# Design review of a minibinder against a mycobacterial hexapeptide transferase

The starting design is an 80-residue minibinder that lays two helices against its target, a bacterial transferase hexapeptide family protein from Mycobacterium.

Target sequence: MHYKARVGANCRIHHGVTIGEGRPGQFPTIGDDVFISPMAMVLGADVGNRVAIRPGAVVTKSVPDDVDVAGSPARIVNDRHPGTALTED

Starting design: NPAMDPESYVYLATYSSRPLSPKEEKRFAKEMRRAMIRHLEEALKNAEEEGDEDDAEIFEYMIEKLRKGEVKILVPYHPQ

Folding the sequences together gives this model.
Amino acid sequence: MHYKARVGANCRIHHGVTIGEGRPGQFPTIGDDVFISPMAMVLGADVGNRVAIRPGAVVTKSVPDDVDVAGSPARIVNDRHPGTALTED
Amino acid sequence: NPAMDPESYVYLATYSSRPLSPKEEKRFAKEMRRAMIRHLEEALKNAEEEGDEDDAEIFEYMIEKLRKGEVKILVPYHPQ
Repeated sequence: MHYKARVGANCRIHHGVTIGEGRPGQFPTIGDDVFISPMAMVLGADVGNRVAIRPGAVVTKSVPDDVDVAGSPARIVNDRHPGTALTED
Repeated sequence: NPAMDPESYVYLATYSSRPLSPKEEKRFAKEMRRAMIRHLEEALKNAEEEGDEDDAEIFEYMIEKLRKGEVKILVPYHPQ
């Protein structure tokens, strides 16, 4: 069992990225196919699959699959859930 | 994927075309620590303005650890 941060497959982690605990003993997990833009921080949060973390975002809360997050603190700015129809308004 | 040390953060830096000396690595890590603190101080200010006490606690905790030198900053060199 691992009690350290975990990073999934096919992730892209750019320069200046911080991945670490947000509170004592609270370590992040990062899913598969995650894109972490420059200078972003992931602090003790569980990040899902196929997430894009935009430049400088500070992630402290769980991030579901298939979204973009941005801002400091980070929030969802684009929802890309599979099955979104082209008939979206 | 590198394993993460629970007492430190991996700070991925732009790779250089040459290896850095231990002295250059230490200087870079010091500069990155300052940049991380500044970034977290802005995040803390935003959290306080939004009334987000949970985030504020997280940011204060991390700033404190960085100021006390309780975070290891790694400066990888990796030729492409």

All structures and binding effects described here are predicted by computation, not measured in a laboratory.

On the binder's first helix, Met36, His39 and Leu40 gather around target Met41. On the second, Phe59 covers target Leu43, Val58, Thr60 and Pro73, while Ile58 and Tyr61 lie along the target's Gly22 to Pro24 loop. Binder Asp52 and Asp55 form salt bridges with target Lys61. Each candidate is compared with its parent, the best design up to that point.

## Leucine 40 to tyrosine

Changing leucine 40 to tyrosine, in the first helix, is predicted to be harmful, so leucine stays. It rests against target Met41, where a polar hydroxyl may be unwelcome, but this candidate cannot be placed reliably enough to show a cause.

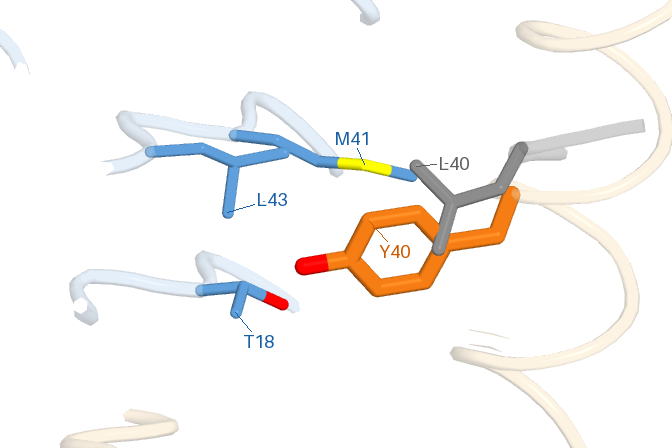
Leucine 40 (gray) to tyrosine (orange), with target Thr18, Met41 and Leu43 in blue. These views use one predicted model apiece and draw its polar contacts as dashes; the text follows the consensus of the predictions, so the two can differ.

## Tyrosine 61 to leucine and methionine 62 to leucine

Together, tyrosine 61 to leucine and methionine 62 to leucine give a far better predicted binder, which becomes the parent. On the second helix, Leu61 keeps the tyrosine's contact with target Pro24 but releases Arg23. Leu62 settles against target Leu43, which methionine only grazes. Closer hydrophobic packing may explain the gain, though neither change is tested alone.

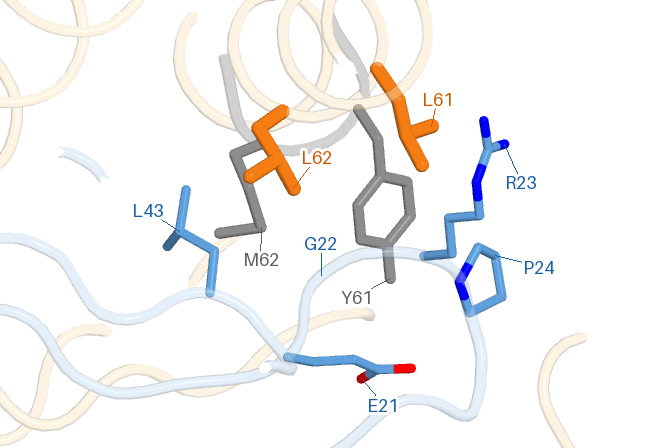
Tyrosine 61 and methionine 62, each to leucine, beside target Arg23, Pro24 and Leu43.

## Leucine 62 to phenylalanine

Leucine 62 to phenylalanine is computed to be unfavorable and is dropped. The ring reaches target Thr18 as well as Leu43, but the binder shifts, parting its Leu61 from target Pro24 and breaking its Thr14 hydrogen bond to target Val17. The site seems better suited to a smaller side chain.

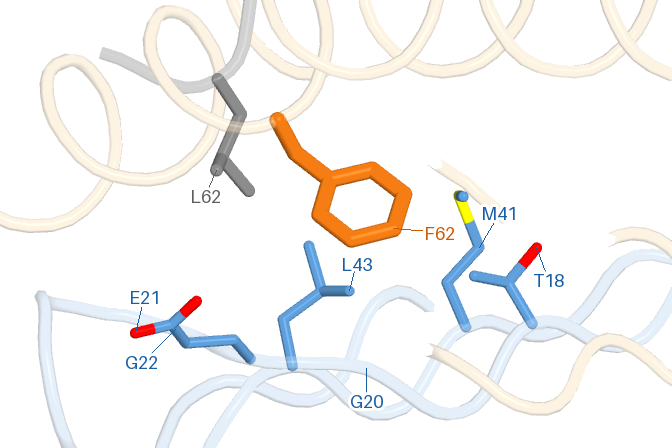
Leucine 62 to phenylalanine, near target Thr18, Met41 and Leu43.

## Leucine 12 to glycine and phenylalanine 59 to tyrosine

Pairing leucine 12 to glycine with phenylalanine 59 to tyrosine makes a far poorer predicted binder, and neither is kept. Gly12, in the binder's first strand, loses the backbone hydrogen bond to target Ile19. Tyr59 retains target Val58 and Thr60 but loses Pro73, and the binder moves. Glycine may loosen the strand, or the added hydroxyl may crowd the helix contact.

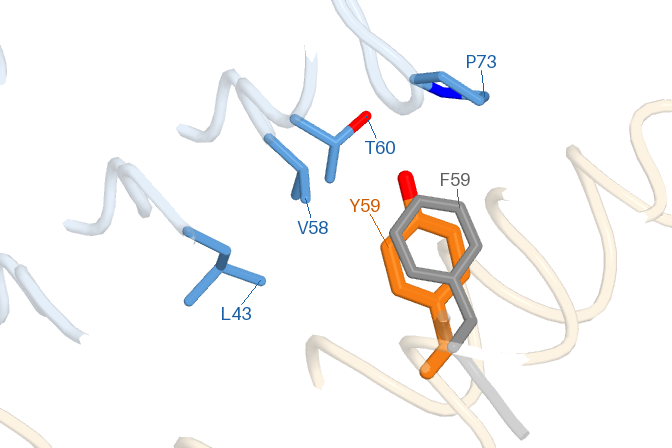
Phenylalanine 59 to tyrosine, among target Leu43, Val58, Thr60 and Pro73.

## Threonine 14 to leucine and isoleucine 58 to tryptophan

The combination of threonine 14 to leucine and isoleucine 58 to tryptophan is predicted to be very harmful, so the parent stands. In the first strand, the Thr14 side chain hydrogen-bonds to the backbone of target His14, Gly16 and Val17, which leucine's cannot do. Trp58 touches target Gly22 and Arg23 as isoleucine does, but nearby binder Asp55 loses its bond to target Thr60. Either the missing hydroxyl or the added bulk could be responsible.

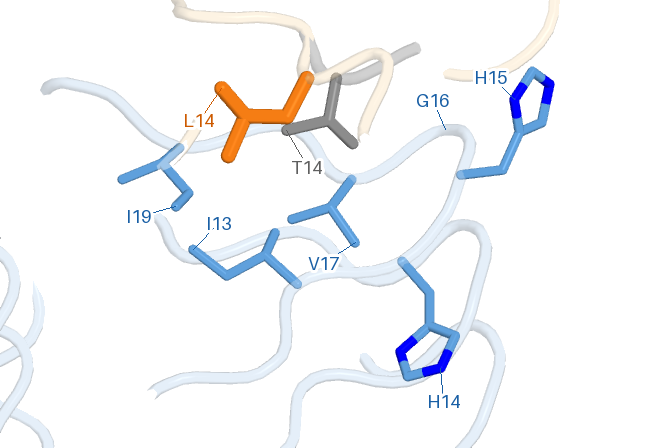
Threonine 14 to leucine, along target Ile13 through Val17 and Ile19.

## Tyrosine 15 to arginine

Tyrosine 15 to arginine yields a poorer predicted binder and is set aside. This first-strand tyrosine only brushes target His15, and arginine brushes Ile13 and His15. Such faint contacts do not explain the result.

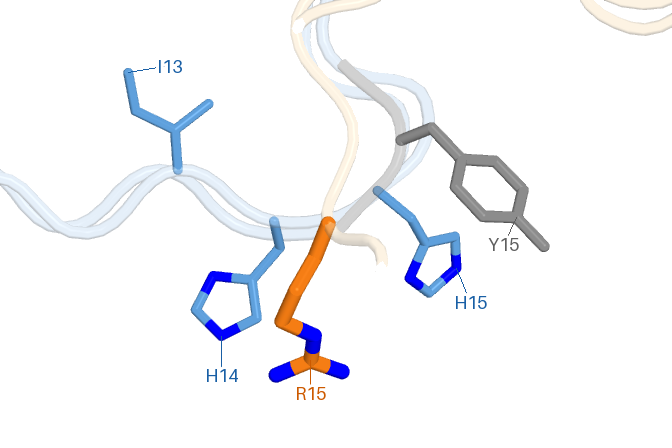
Tyrosine 15 to arginine, near target Ile13, His14 and His15.

## Alanine 47 to tyrosine

In the first helix, alanine 47 to tyrosine is computed to be unfavorable, and alanine remains. Alanine hardly reaches target Pro73, whereas tyrosine lies against it and hydrogen-bonds to target Val58 and Thr60. However, the binder shifts, and its Met32 and Met36 lose target Gly16 and Thr18, respectively. The local gains appear to cost fit elsewhere.

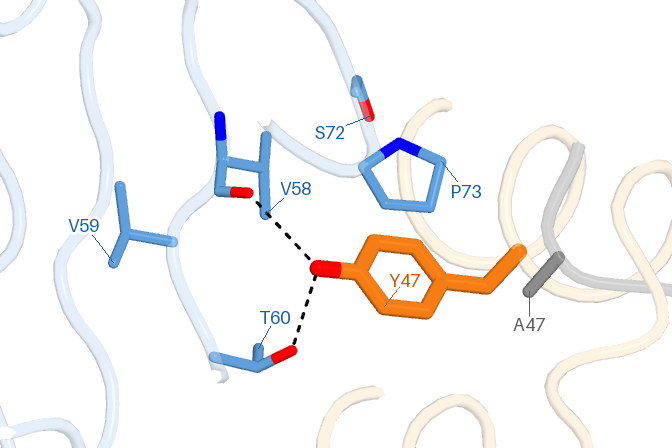
Alanine 47 to tyrosine, beside target Val58, Thr60 and Pro73.

## Isoleucine 58 to threonine

Isoleucine 58 to threonine is predicted to be harmless but brings no gain, so the parent is unchanged. The smaller residue keeps target Gly22 and loses Arg23, as does binder Glu57, whose salt bridge to that arginine disappears. These two Arg23 contacts seem dispensable.

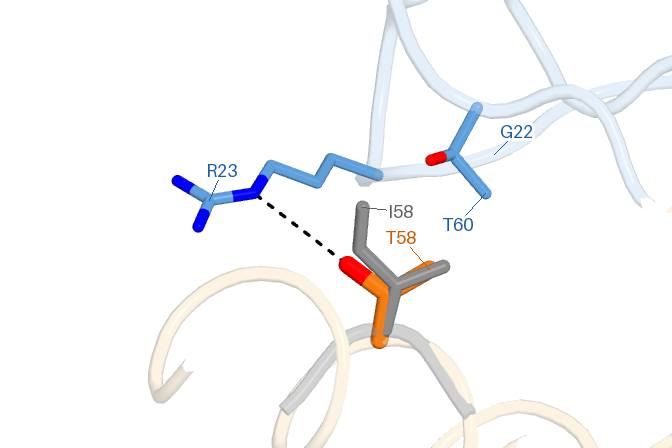
Isoleucine 58 to threonine, near target Gly22, Arg23 and Thr60.

## Leucine 12 to phenylalanine and aspartate 55 to serine

With leucine 12 to phenylalanine and aspartate 55 to serine, predicted binding is about the same, and neither is adopted. Phe12 preserves the backbone bond to target Ile19 and adds packing there. Ser55 still bonds to target Thr60 and replaces the salt bridge to target Lys61 with a hydrogen bond. Each plausibly covers its predecessor's role.

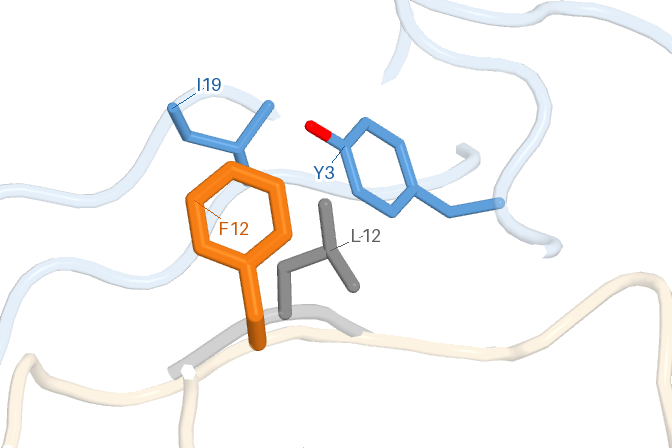
Leucine 12 to phenylalanine, with target Tyr3 and Ile19.

## Aspartate 52 to isoleucine

Aspartate 52 to isoleucine, in the loop between the helices, is computed to be neutral and is not kept. Its salt bridge to target Lys61 disappears, but binder Asp54 forms one instead, which may compensate.

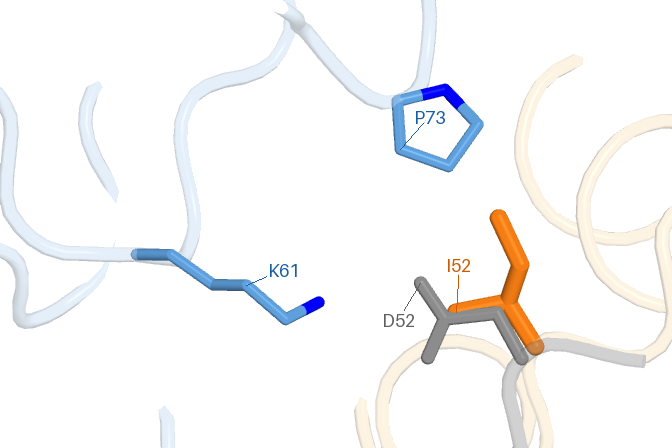
Aspartate 52 to isoleucine, near target Lys61 and Pro73.

## Glutamate 42 to tyrosine

Changing glutamate 42 to tyrosine gives a comparable predicted binder, leaving the parent in place. This first-helix glutamate has no lasting contact with the target. Tyrosine reaches target Ser72, but that small polar residue apparently offers a ring little.

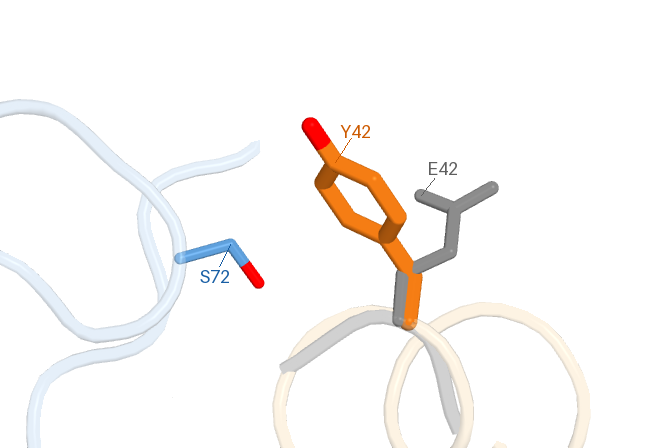
Glutamate 42 to tyrosine, beside target Ser72.

## Tyrosine 11 to phenylalanine

Tyrosine 11 to phenylalanine is predicted to be harmless, though it is not carried forward. The first-strand ring still covers target Thr18, Ile19, Gly20 and Leu43. It loses the hydrogen bond to the backbone of target Glu21, suggesting that the hydroxyl adds little in this parent.

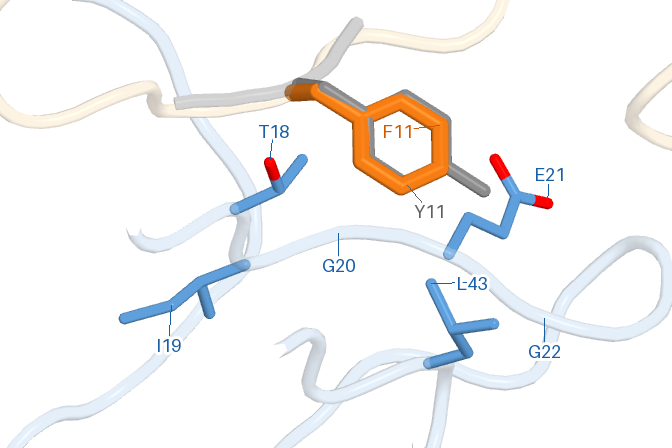
Tyrosine 11 to phenylalanine, along target Thr18 through Gly22 and Leu43.

## Serine 16 to threonine

Serine 16 to threonine is predicted to be helpful, and this candidate becomes the parent. At the end of the first strand, contact moves from target His15 to His14, while binder Leu12 gains target Tyr3. Threonine's branched side chain favors strand geometry and may steady this segment.

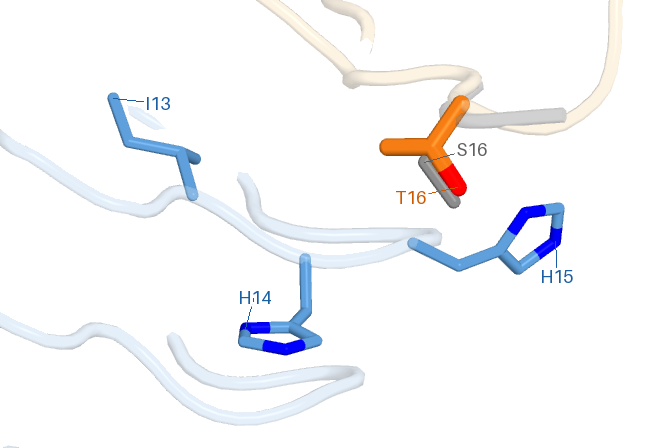
Serine 16 to threonine, near target Ile13, His14 and His15.

## Leucine 62 to isoleucine

The computed effect of leucine 62 to isoleucine is neutral, so leucine stays. Packing against target Leu43 gives way to light contact with Glu21, Gly22 and Leu43. Set beside the phenylalanine result, this suggests that avoiding bulk matters more here than exact packing.

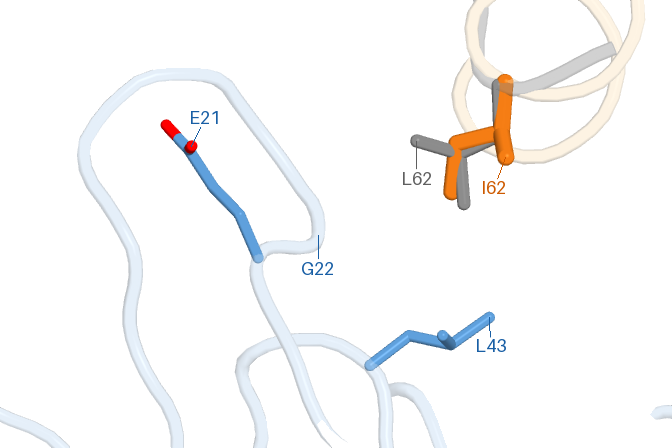
Leucine 62 to isoleucine, with target Glu21, Gly22 and Leu43.

## Leucine 40 to phenylalanine and glutamate 57 to arginine

Leucine 40 to phenylalanine with glutamate 57 to arginine is predicted to be harmless overall, and neither is retained. Phe40 contacts target Leu43 as well as Met41. On the second helix, Arg57 replaces a salt bridge with a like charge near target Arg23. The effects may cancel, or both may be small.

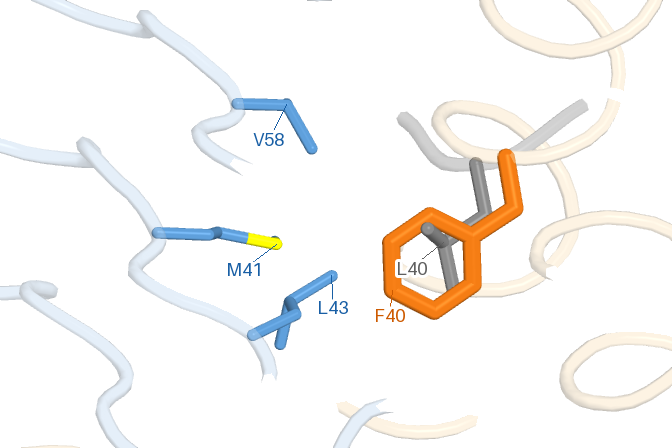
Leucine 40 to phenylalanine, near target Met41, Leu43 and Val58.

## Tyrosine 11 to phenylalanine and phenylalanine 28 to valine

Combining tyrosine 11 to phenylalanine with phenylalanine 28 to valine gives a poorer predicted binder, so the parent holds. Phe11 again loses the bond to target Glu21. On the first helix, Phe28 leans on target His15, a contact the shorter valine cannot maintain, and binder Tyr15 loses that histidine too. Since Phe11 alone is neutral in the previous parent, valine is the likelier cause.

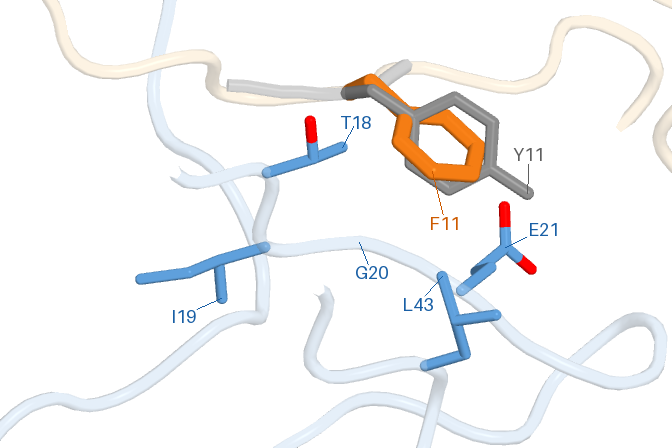
Tyrosine 11 to phenylalanine, beside target Thr18, Gly20, Glu21 and Leu43.

## Proline 76 to lysine

Proline 76 to lysine is computed to be strongly favorable and is kept. In the second strand, proline only skims target Met1, whereas lysine lies against target Tyr3. Binder Tyr11 leaves target Thr18 for Met1, and binder Val10 replaces Tyr9 against target Glu21. Proline lacks the backbone hydrogen used in strand pairing, so its removal may matter as much as the new contact.

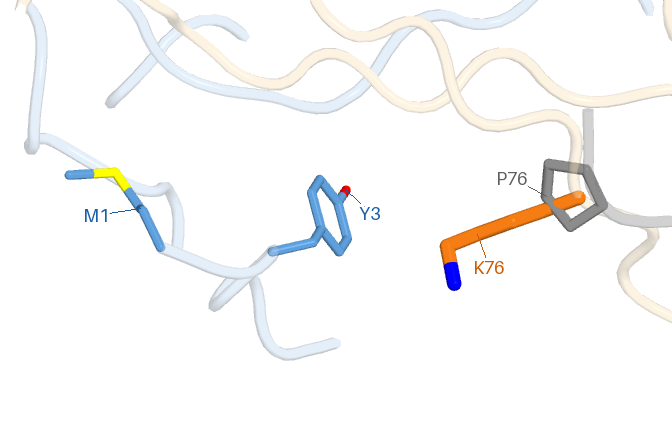
Proline 76 to lysine, with target Met1 and Tyr3.

## The resulting design

The best design carries tyrosine 61 to leucine, methionine 62 to leucine, serine 16 to threonine and proline 76 to lysine. It is a far better predicted binder than the start, with a confidently modelled interface.

Final sequence: NPAMDPESYVYLATYTSRPLSPKEEKRFAKEMRRAMIRHLEEALKNAEEEGDEDDAEIFELLIEKLRKGEVKILVKYHPQ

Its first strand appears to have slid by one residue. Binder Ala13 now pairs with target Ile19, and binder Tyr15 with target Gly16 and Val17, roles earlier held by binder Leu12 and Thr14.

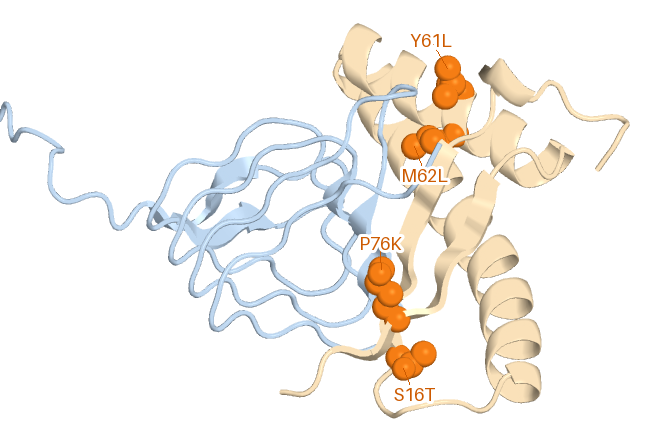
The final complex, with the target pale blue, the binder pale orange and side chains that differ from the start as orange spheres.

## What this target wants

The predictions favor a binder strand paired along target Gly16 to Glu21, with threonine at binder position 16 and lysine rather than proline at 76, beside target Tyr3. Paired changes suggest, less firmly, keeping a hydroxyl at binder position 14 and an aromatic ring at 28, and avoiding glycine at 12.

On the helices, the favored design places hydrophobic residues at 36 and 40 against target Met41, phenylalanine at 59 over target Val58 and Pro73, leucine at 61 by target Pro24, and leucine or isoleucine at 62 near target Leu43. A small polar residue at binder position 55 suits target Thr60 and Lys61, while individual salt bridges appear replaceable. The predictions disfavor arginine at binder position 15, tyrosine at 40 or 47, and phenylalanine at 62. At 47 and 62, a larger ring adds local contacts but shifts the binder and weakens predicted binding.